Designing a nanobody against ribosomal protein L17

A protein surface rich in charged side chains is well solvated, and a binder has to make up for the water it displaces. This site on 50S ribosomal protein L17 from Saganbacteria poses that problem: it is largely helical, with basic and acidic residues interspersed among small and nonpolar ones.

Target sequence: MRHKRKLKKLGRPTDQRLALLRDGVLALIKYGKIKTTVTRAKEIRKMAEKLLTLGKKGTVASRREAYKKLGDRDSVGKLFEIASRFAERNGGFTRQTKIGVRRGDAVAIASIEFVD

Starting nanobody: EVQLVESGGGLVQPGGSLRLSCAASGVTGDILWMGWFRQAPGKGREFVATHANFDGKDRTNYADSVKGRFTISRDNAGNSVYLQMNSLRAEDTAVYYCLFVVQDRENPDSSKRYWGQGTQVTVSS

Predicted starting complex, target first:
């Protein structure tokens, strides 16, 4: 009763936003390329780029940190596999391309993919 | 202390094969992953292939341009890495570098990268 009302802050829009971002990043890792709104693409890229920097280290500590963010062991393994491709690159691991607007609401759509 | 020596490069005709070797000495930490990168004249160093053991599973990754033609492998002791290159093409011409990424023994949150000096592969008629 007493402290439960302060715990109601759990489930805020911030928590929902983080879950959506995580799901977007998981899809990017799994498929290598995704389509989403331009706004979501920016957020997904930001998180993915941070995770790839962790993956370049390759350490057990880096795996644990990535697992905290992704929640899926196979996705962490795939992330680290992808990160090994970028040993010579510091940042800029992804590319965003505007590809049009979604019918119905005309929201701008972009694709995200890993660079070569 | 850590030294990587590449070998096995040379001149080969298109369609031919080469096997590159990279031997590491002086490694004092766990090897986290290994790989091959290449650099053509006037270009940056590009990814070719990597090999890692992750959670007891071997994971390999290849650049799209070499998939199906190149195979990365390692020896039982884990201090050597190999690149079998089949069906070679002129665009495979480059200096090939091996990479070992090694756990930092004194700082478990970090790793160290070691590069070889390179071995020339030339594919020409």
């Amino acid at each position: 009763m007493r402290h439960k009302r302060k715990l109601k802050k759990l489930g805020r829009p911030t928590d929902q936003r983080l879950a959506l971002l995580r799901d977007g990043v998981l899809a990017l890792i799994k498929y290598g390329k995704i389509k989403t709104t331009v706004t979501r693409a920016k957020e997904i890229r930001k998180m993915a780029e941070k995770l790839l920097t962790l993956g370049k280290k390759g350490t057990v500590a880096s795996r644990r940190e990535a697992y905290k963010k992704l929640g899926d062991r196979d996705s962490v393994g795939k992330l680290f596999e992808i990160a090994s491709r970028f040993a010579e690159r510091n940042g800029g691991f992804t590319r965003q391309t505007k590809i049009g607007v979604r019918r119905g609401d005309a929201v701008a759509i972009a694709s995200i993919e890993f660079v070569d | 202390e850590v030294q990587l020596v590449e070998s096995g490069g040379g001149l080969v005709q298109p369609g031919g094969s080469l096997r590159l070797s990279c031997a590491a000495s002086g490694v004092t930490g766990d090897i986290l992953w290994m790989g091959w990168f290449r650099q053509a004249p006037g270009k940056g160093r590009e990814f070719v292939a990597t090999h890692a053991n992750f959670d007891g599973k071997d994971r390999t990754n290849y650049a799209d341009s070499v998939k199906g033609r190149f195979t990365i492998s390692r020896d039982n002791a884990g201090n050597s890495v190999y690149l079998q290159m089949n069906s070679l093409r002129a665009e495979d011409t480059a200096v090939y570098y091996c990479l070992f990424v090694v756990q930092d023994r004194e700082n478990p949150d970090s790793s160290k990268r070691y590069w070889g000096q390179g071995t020339q592969v030339t594919v020409s008629s």

All structures and changes in binding described here came from computation, with none measured. Numbering is sequential along each chain and follows no antibody scheme. Residues belong to the nanobody unless labelled as the target's. Each variant was made from, and compared with, the best design so far, called the baseline.

1. The first variant combined W33E in CDR1 with V101Q in CDR3. W33 lay against target S84, while V101 only grazed target K57. The variant ranked far lower and could not be placed reliably on the target. Replacing a large ring with a carboxylate may have cost useful packing, but the effects of the two mutations cannot be separated.

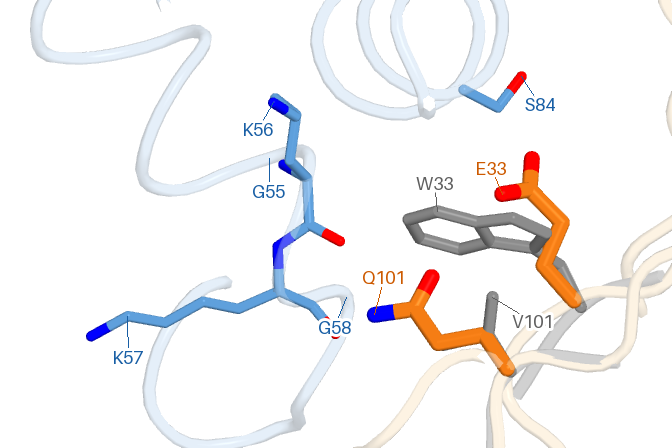
W33E and V101Q overlaid on the baseline pose near target K56, K57 and S84, with old side chains gray, new ones orange and target residues blue. Dashes in these pictures mark polar contacts in a single prediction; the text goes by what most predictions agree on, which may be fewer bonds.

2. D55S and R59L both removed charges from CDR2. D55 had formed a salt bridge with target R63, and R59 had paired with target D74 while resting on target G77. Together they were predicted to be damaging, and the binding mode became uncertain. Neither replacement can form a salt bridge, so either loss could have contributed.

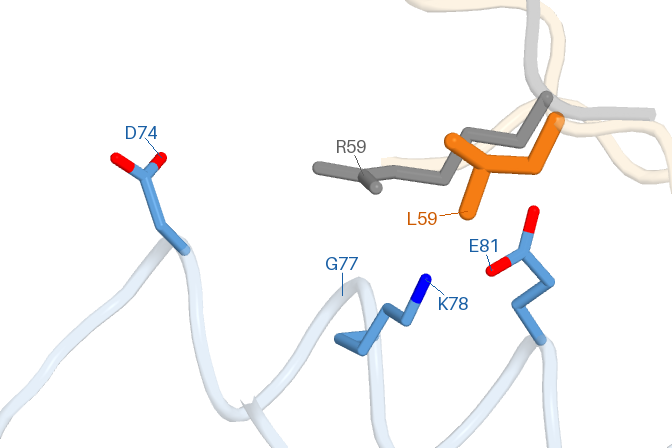
R59L beside target D74, G77 and E81.

3. A52Q lengthened a CDR2 residue that had no consistent contact with the target. The modelled interface improved, and this variant became the baseline. Q52 lightly touched target R63, F80 and E81. Elsewhere, W33 gained a hydrogen bond to the backbone of target K56, and R59 a salt bridge with target E81. The glutamine may have helped by filling spare room and settling its neighbours.

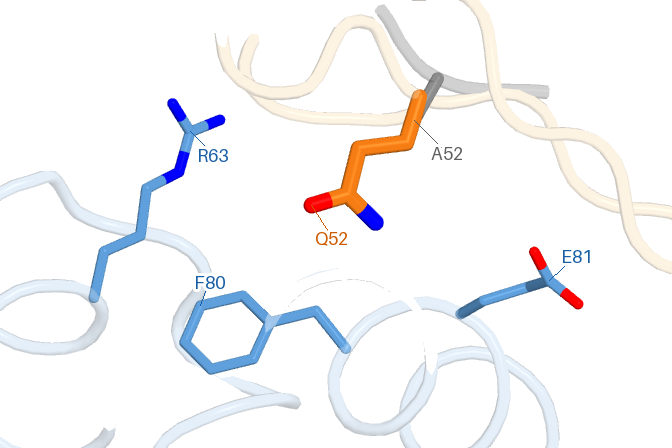
A52Q near target R63, F80 and E81.

4. R59K was paired with L99F in CDR3. R59 now bridged target D74 and E81 and lay over target G77, whereas L99 just brushed target A87. This combination ranked lower. F99 sat more fully against target A87 and some contacts appeared elsewhere, but K59 held no lasting contact. The lost salt bridges were a plausible cause, although the phenylalanine could also have played a part.

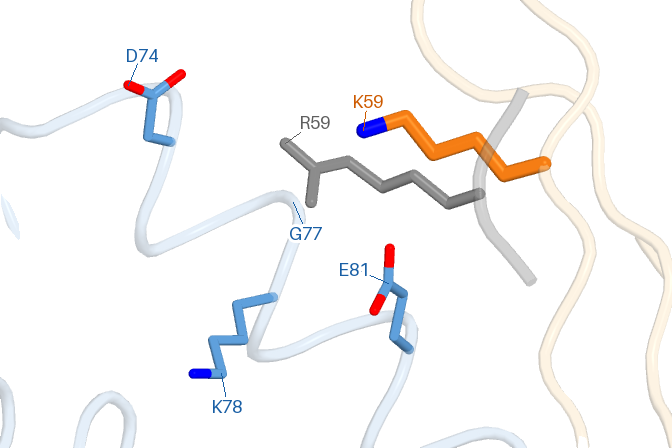
R59K beside target D74, G77 and E81.

5. W33Y exchanged one aromatic residue for another in CDR1, where W33 hydrogen-bonded to the backbone of target K56 and covered target S84. The mutation was predicted to be advantageous and joined A52Q in the baseline. Y33 kept those interactions and also pressed against target K56, though framework W115 lost contact with target A87. The narrower ring, tipped with a hydroxyl, probably fitted this spot more closely.

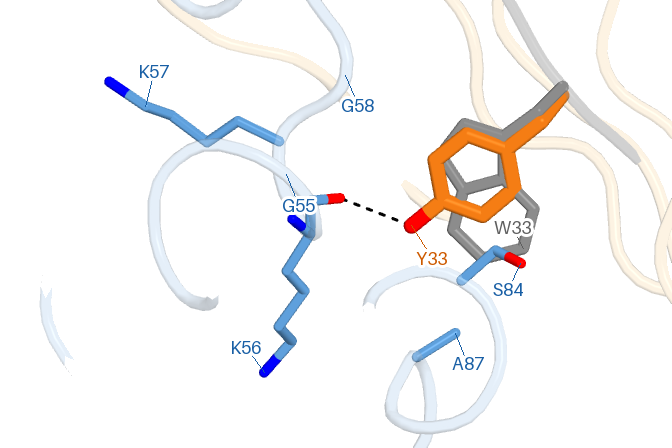
W33Y among target G55, K56, K57 and S84.

6. N53E added a negative charge to CDR2, at a residue whose backbone hydrogen-bonded to target R63. The modelled interface deteriorated. The backbone bond survived, but the glutamate gained no partner and D55 lost its salt bridge with target R63. A second acid so near D55 may have disturbed the loop.

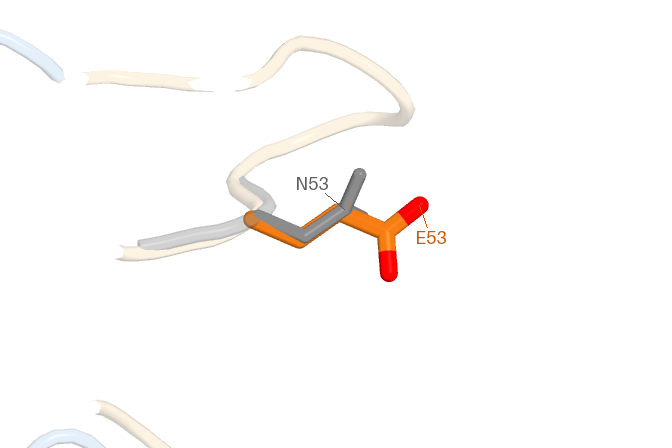
N53E, with no target residue close enough to be drawn.

7. L32N in CDR1 was tested with D109L in CDR3. L32 rested on target G58 and T59, and the backbone of D109 hydrogen-bonded to target K57. The pair was predicted to be severely damaging, leaving no dependable model of the complex. Lost nonpolar contact at 32 or a lost acid near the target's lysine could explain this, but neither was isolated.

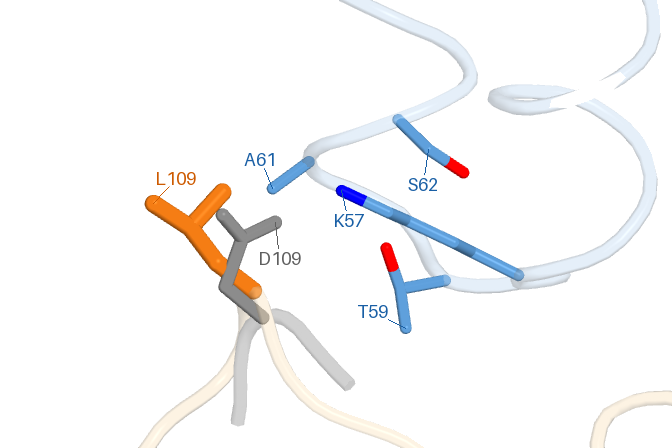
D109L near target K57, T59 and A61.

8. L32A shortened the CDR1 leucine that touched target G58 and T59, while F54W enlarged the CDR2 ring lying on target R63, V76, G77 and F80. The variant ranked higher, and both mutations were carried forward. A32 touched only target G58, and W54 covered the same patch as before. Q52 now lay against target F80 and hydrogen-bonded to its backbone, and the nanobody's K57 formed a salt bridge with target D74.

In exchange, N53 lost its backbone bond to target R63, and D55 its salt bridges with target R63 and R73. The larger ring may have reseated CDR2 favorably, but the gain can only be credited to the pair.

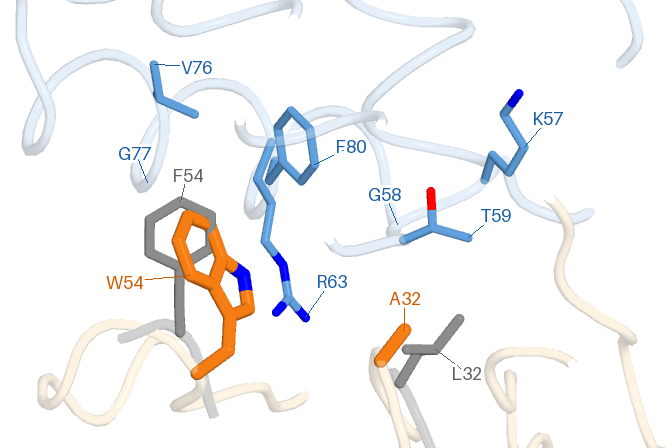
F54W and L32A with target G58, T59, R63, V76, G77 and F80.

9. K57S removed the CDR2 lysine that paired with target D74. A lower ranking followed. S57 made no persistent contact, framework N61 shifted its hydrogen bond from the side chain of target E81 to the backbone, and S111 in CDR3 no longer leaned on target K57. Serine presumably lacked both the reach and the charge to engage the aspartate.

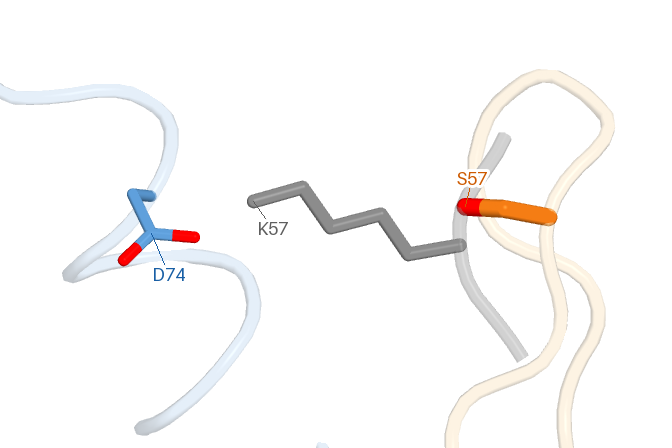
K57S near target D74.

10. W54E put an acid in place of the CDR2 ring covering target R63, V76, G77 and F80. The modelled interface deteriorated sharply, and no trustworthy pose emerged. Although glutamate might in principle pair with the arginine, the rest of this patch is nonpolar. It probably offered too little to compensate for a buried charge and the missing ring.

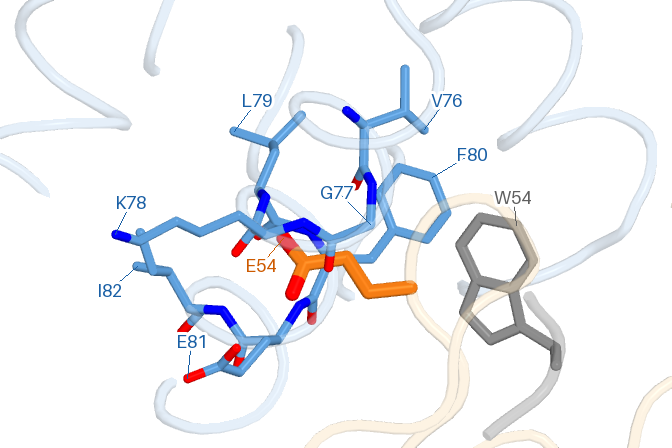
W54E overlaid on the baseline pose near target V76, G77 and F80.

11. S110A took the hydroxyl from a CDR3 residue in glancing contact with target K57 and T59. The mutation was predicted to be tolerated, with no clear gain, and was not kept. A110 made the same faint contacts, which suggested that the hydroxyl contributed little.

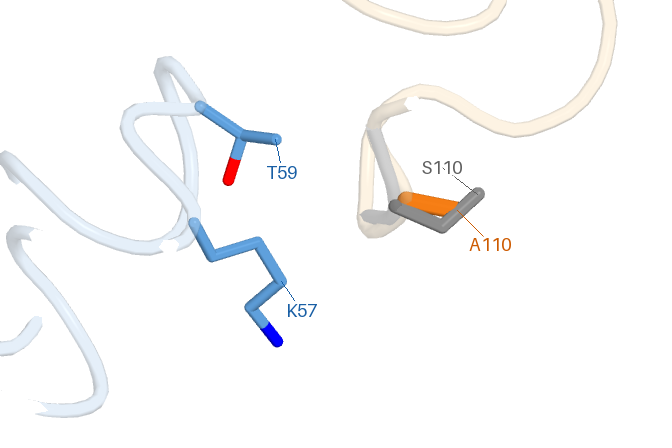
S110A near target K57 and T59.

12. R59L was next made on its own. The CDR2 arginine formed salt bridges with target D74 and E81 and lay along target G77 and E81. This variant ranked far lower, and its position on the target was unresolved. Leucine offers nonpolar surface but cannot satisfy the carboxylates, a shortcoming that may also have affected variant 2.

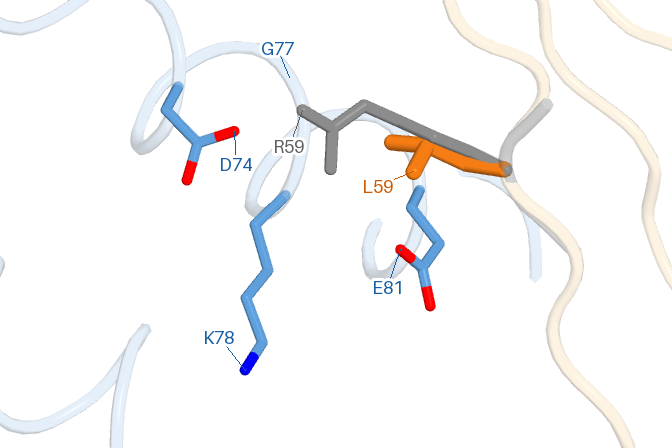
R59L overlaid on the baseline pose near target D74, G77 and E81.

13. Y33V put a short, branched side chain in CDR1, where the tyrosine contacted target K56 and S84 and hydrogen-bonded to the former's backbone. The prediction was for a strongly damaging effect. V33 scarcely reached target S84 and lost target K56 altogether. N61 and S111 also lost contacts, while W115 regained target A87. Since tryptophan and tyrosine both spanned this gap, the position seemed to need a large ring with a hydrogen-bond donor.

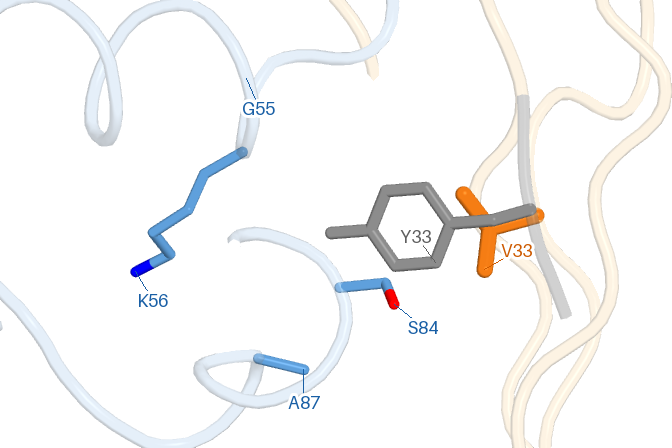
Y33V near target G55, K56 and S84.

14. L99I changed the branching of a CDR3 residue that only skimmed target A87. The ranking was essentially unchanged, so the baseline stood. I99 touched target A87 just as lightly, and a new salt bridge between R113 and target E88 brought no evident benefit. This marginal contact appeared indifferent to the choice of isomer.

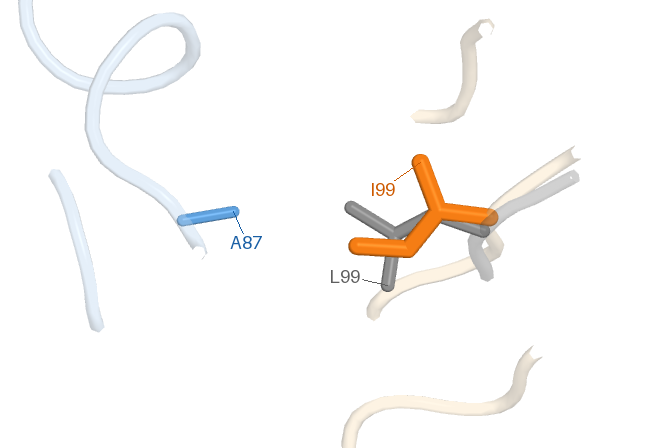
L99I beside target A87.

15. W54M offered a flexible, nonpolar side chain in place of the CDR2 ring on target R63, V76, G77 and F80. It was predicted to be damaging, though less so than glutamate. M54 retained the patch except for target V76. Despite small gains elsewhere, Q52 no longer nestled against target F80, and both K57 and R59 lost their salt bridges with target D74. The broad, rigid ring probably helped hold the surrounding loop in place.

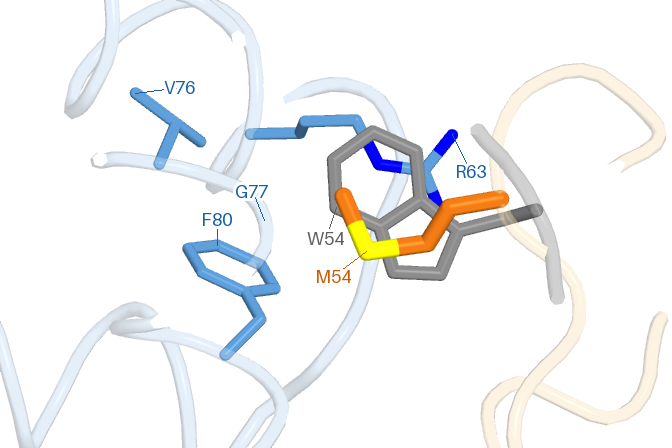
W54M against target R63, V76, G77 and F80.

16. T50H introduced an imidazole ring into CDR2, where threonine touched and hydrogen-bonded to target S84. The variant ranked much lower, with no credible docked arrangement. Histidine can also form hydrogen bonds, so the likelier problem was its bulk or geometry at a close contact.

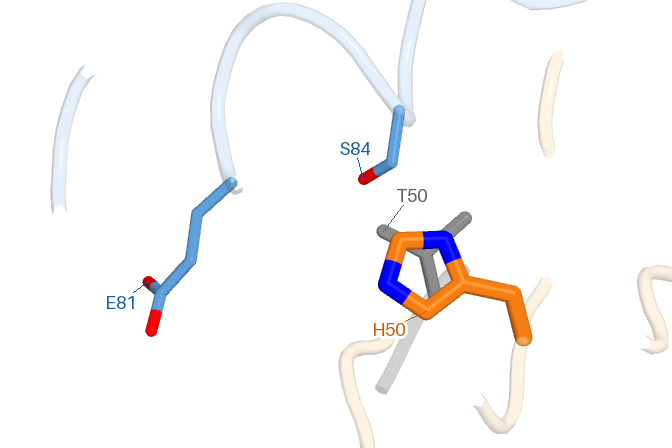
T50H near target E81 and S84.

17. Q52V replaced the CDR2 glutamine that lay on target F80 and hydrogen-bonded to its backbone. With valine, the modelled interface deteriorated. V52 made only fleeting contact with target F80, E81 and S84, and K57 lost its salt bridge with target D74. Like the original alanine, valine apparently lacked the length and polar tip that suited this position.

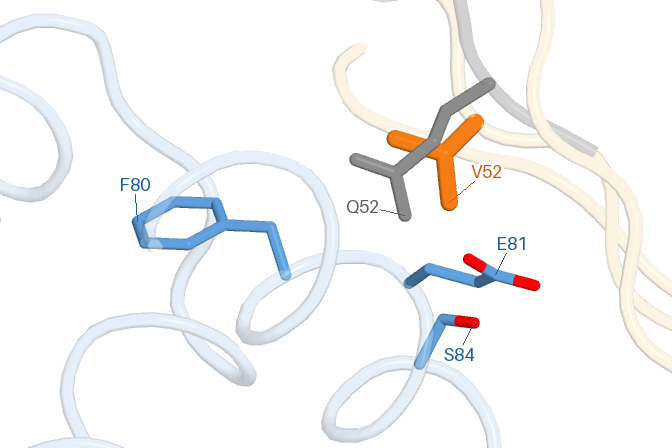
Q52V near target F80, E81 and S84.

18. R59K, this time alone, conserved the positive charge of the CDR2 residue that bridged target D74 and E81 and rested on target G77. It ranked lower than the baseline. K59 lay against target E81 but formed neither salt bridge, and Q52, K57 and N61 each lost a contact. Arginine's wide guanidinium group could probably serve both acids in a way that lysine's single amino group could not, consistent with variant 4.

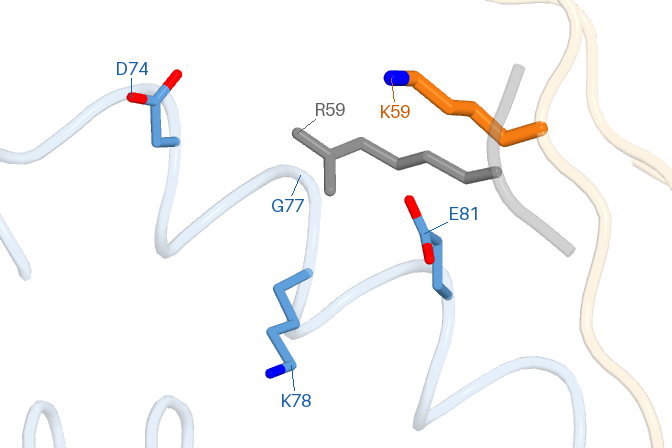
R59K among target D74, G77, K78 and E81.

The best design overall was variant 8, carrying L32A, W33Y, A52Q and F54W. It ranked far higher than the starting nanobody, and its interface was predicted with confidence.

Final nanobody: EVQLVESGGGLVQPGGSLRLSCAASGVTGDIAYMGWFRQAPGKGREFVATHQNWDGKDRTNYADSVKGRFTISRDNAGNSVYLQMNSLRAEDTAVYYCLFVVQDRENPDSSKRYWGQGTQVTVSS

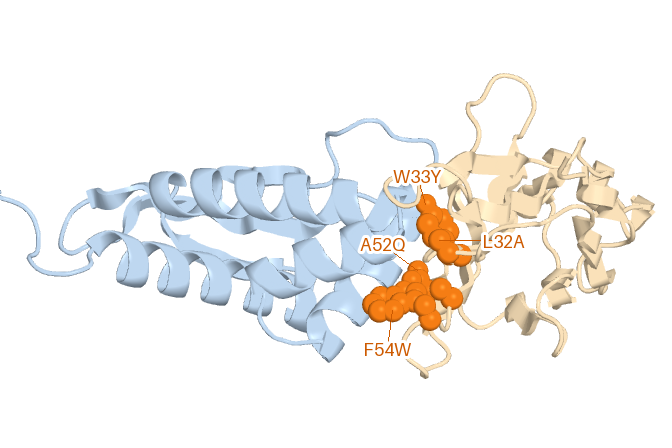
The final complex, with the target pale blue, the nanobody pale orange and side chains that differ from the start as orange spheres.

For this target, the predictions favor an interface centred on CDR2. Position 54 does best with a broad aromatic side chain, here tryptophan, over target R63, V76, G77 and F80. Glutamine at 52 reaches the backbone of target F80, and a compact threonine at 50 meets target S84. Arginine at 59 engages target D74 and E81, supported by lysine at 57 on target D74. In CDR1, tyrosine at 33 is preferred for spanning target K56 and S84, while alanine at 32 was accepted alongside W54. Framework residues F37, R45, F47, N61 and W115 add contacts around target E81, R85, A87 and E88, but were never varied.

The predictions argue against shrinking the rings at 33 and 54 to aliphatic side chains, placing acids at 53 or 54, putting a bulky ring at 50, shortening 52 or 57, and replacing R59, even with lysine. Conservative changes at the lightly touching positions 99 and 110 are expected to make little difference.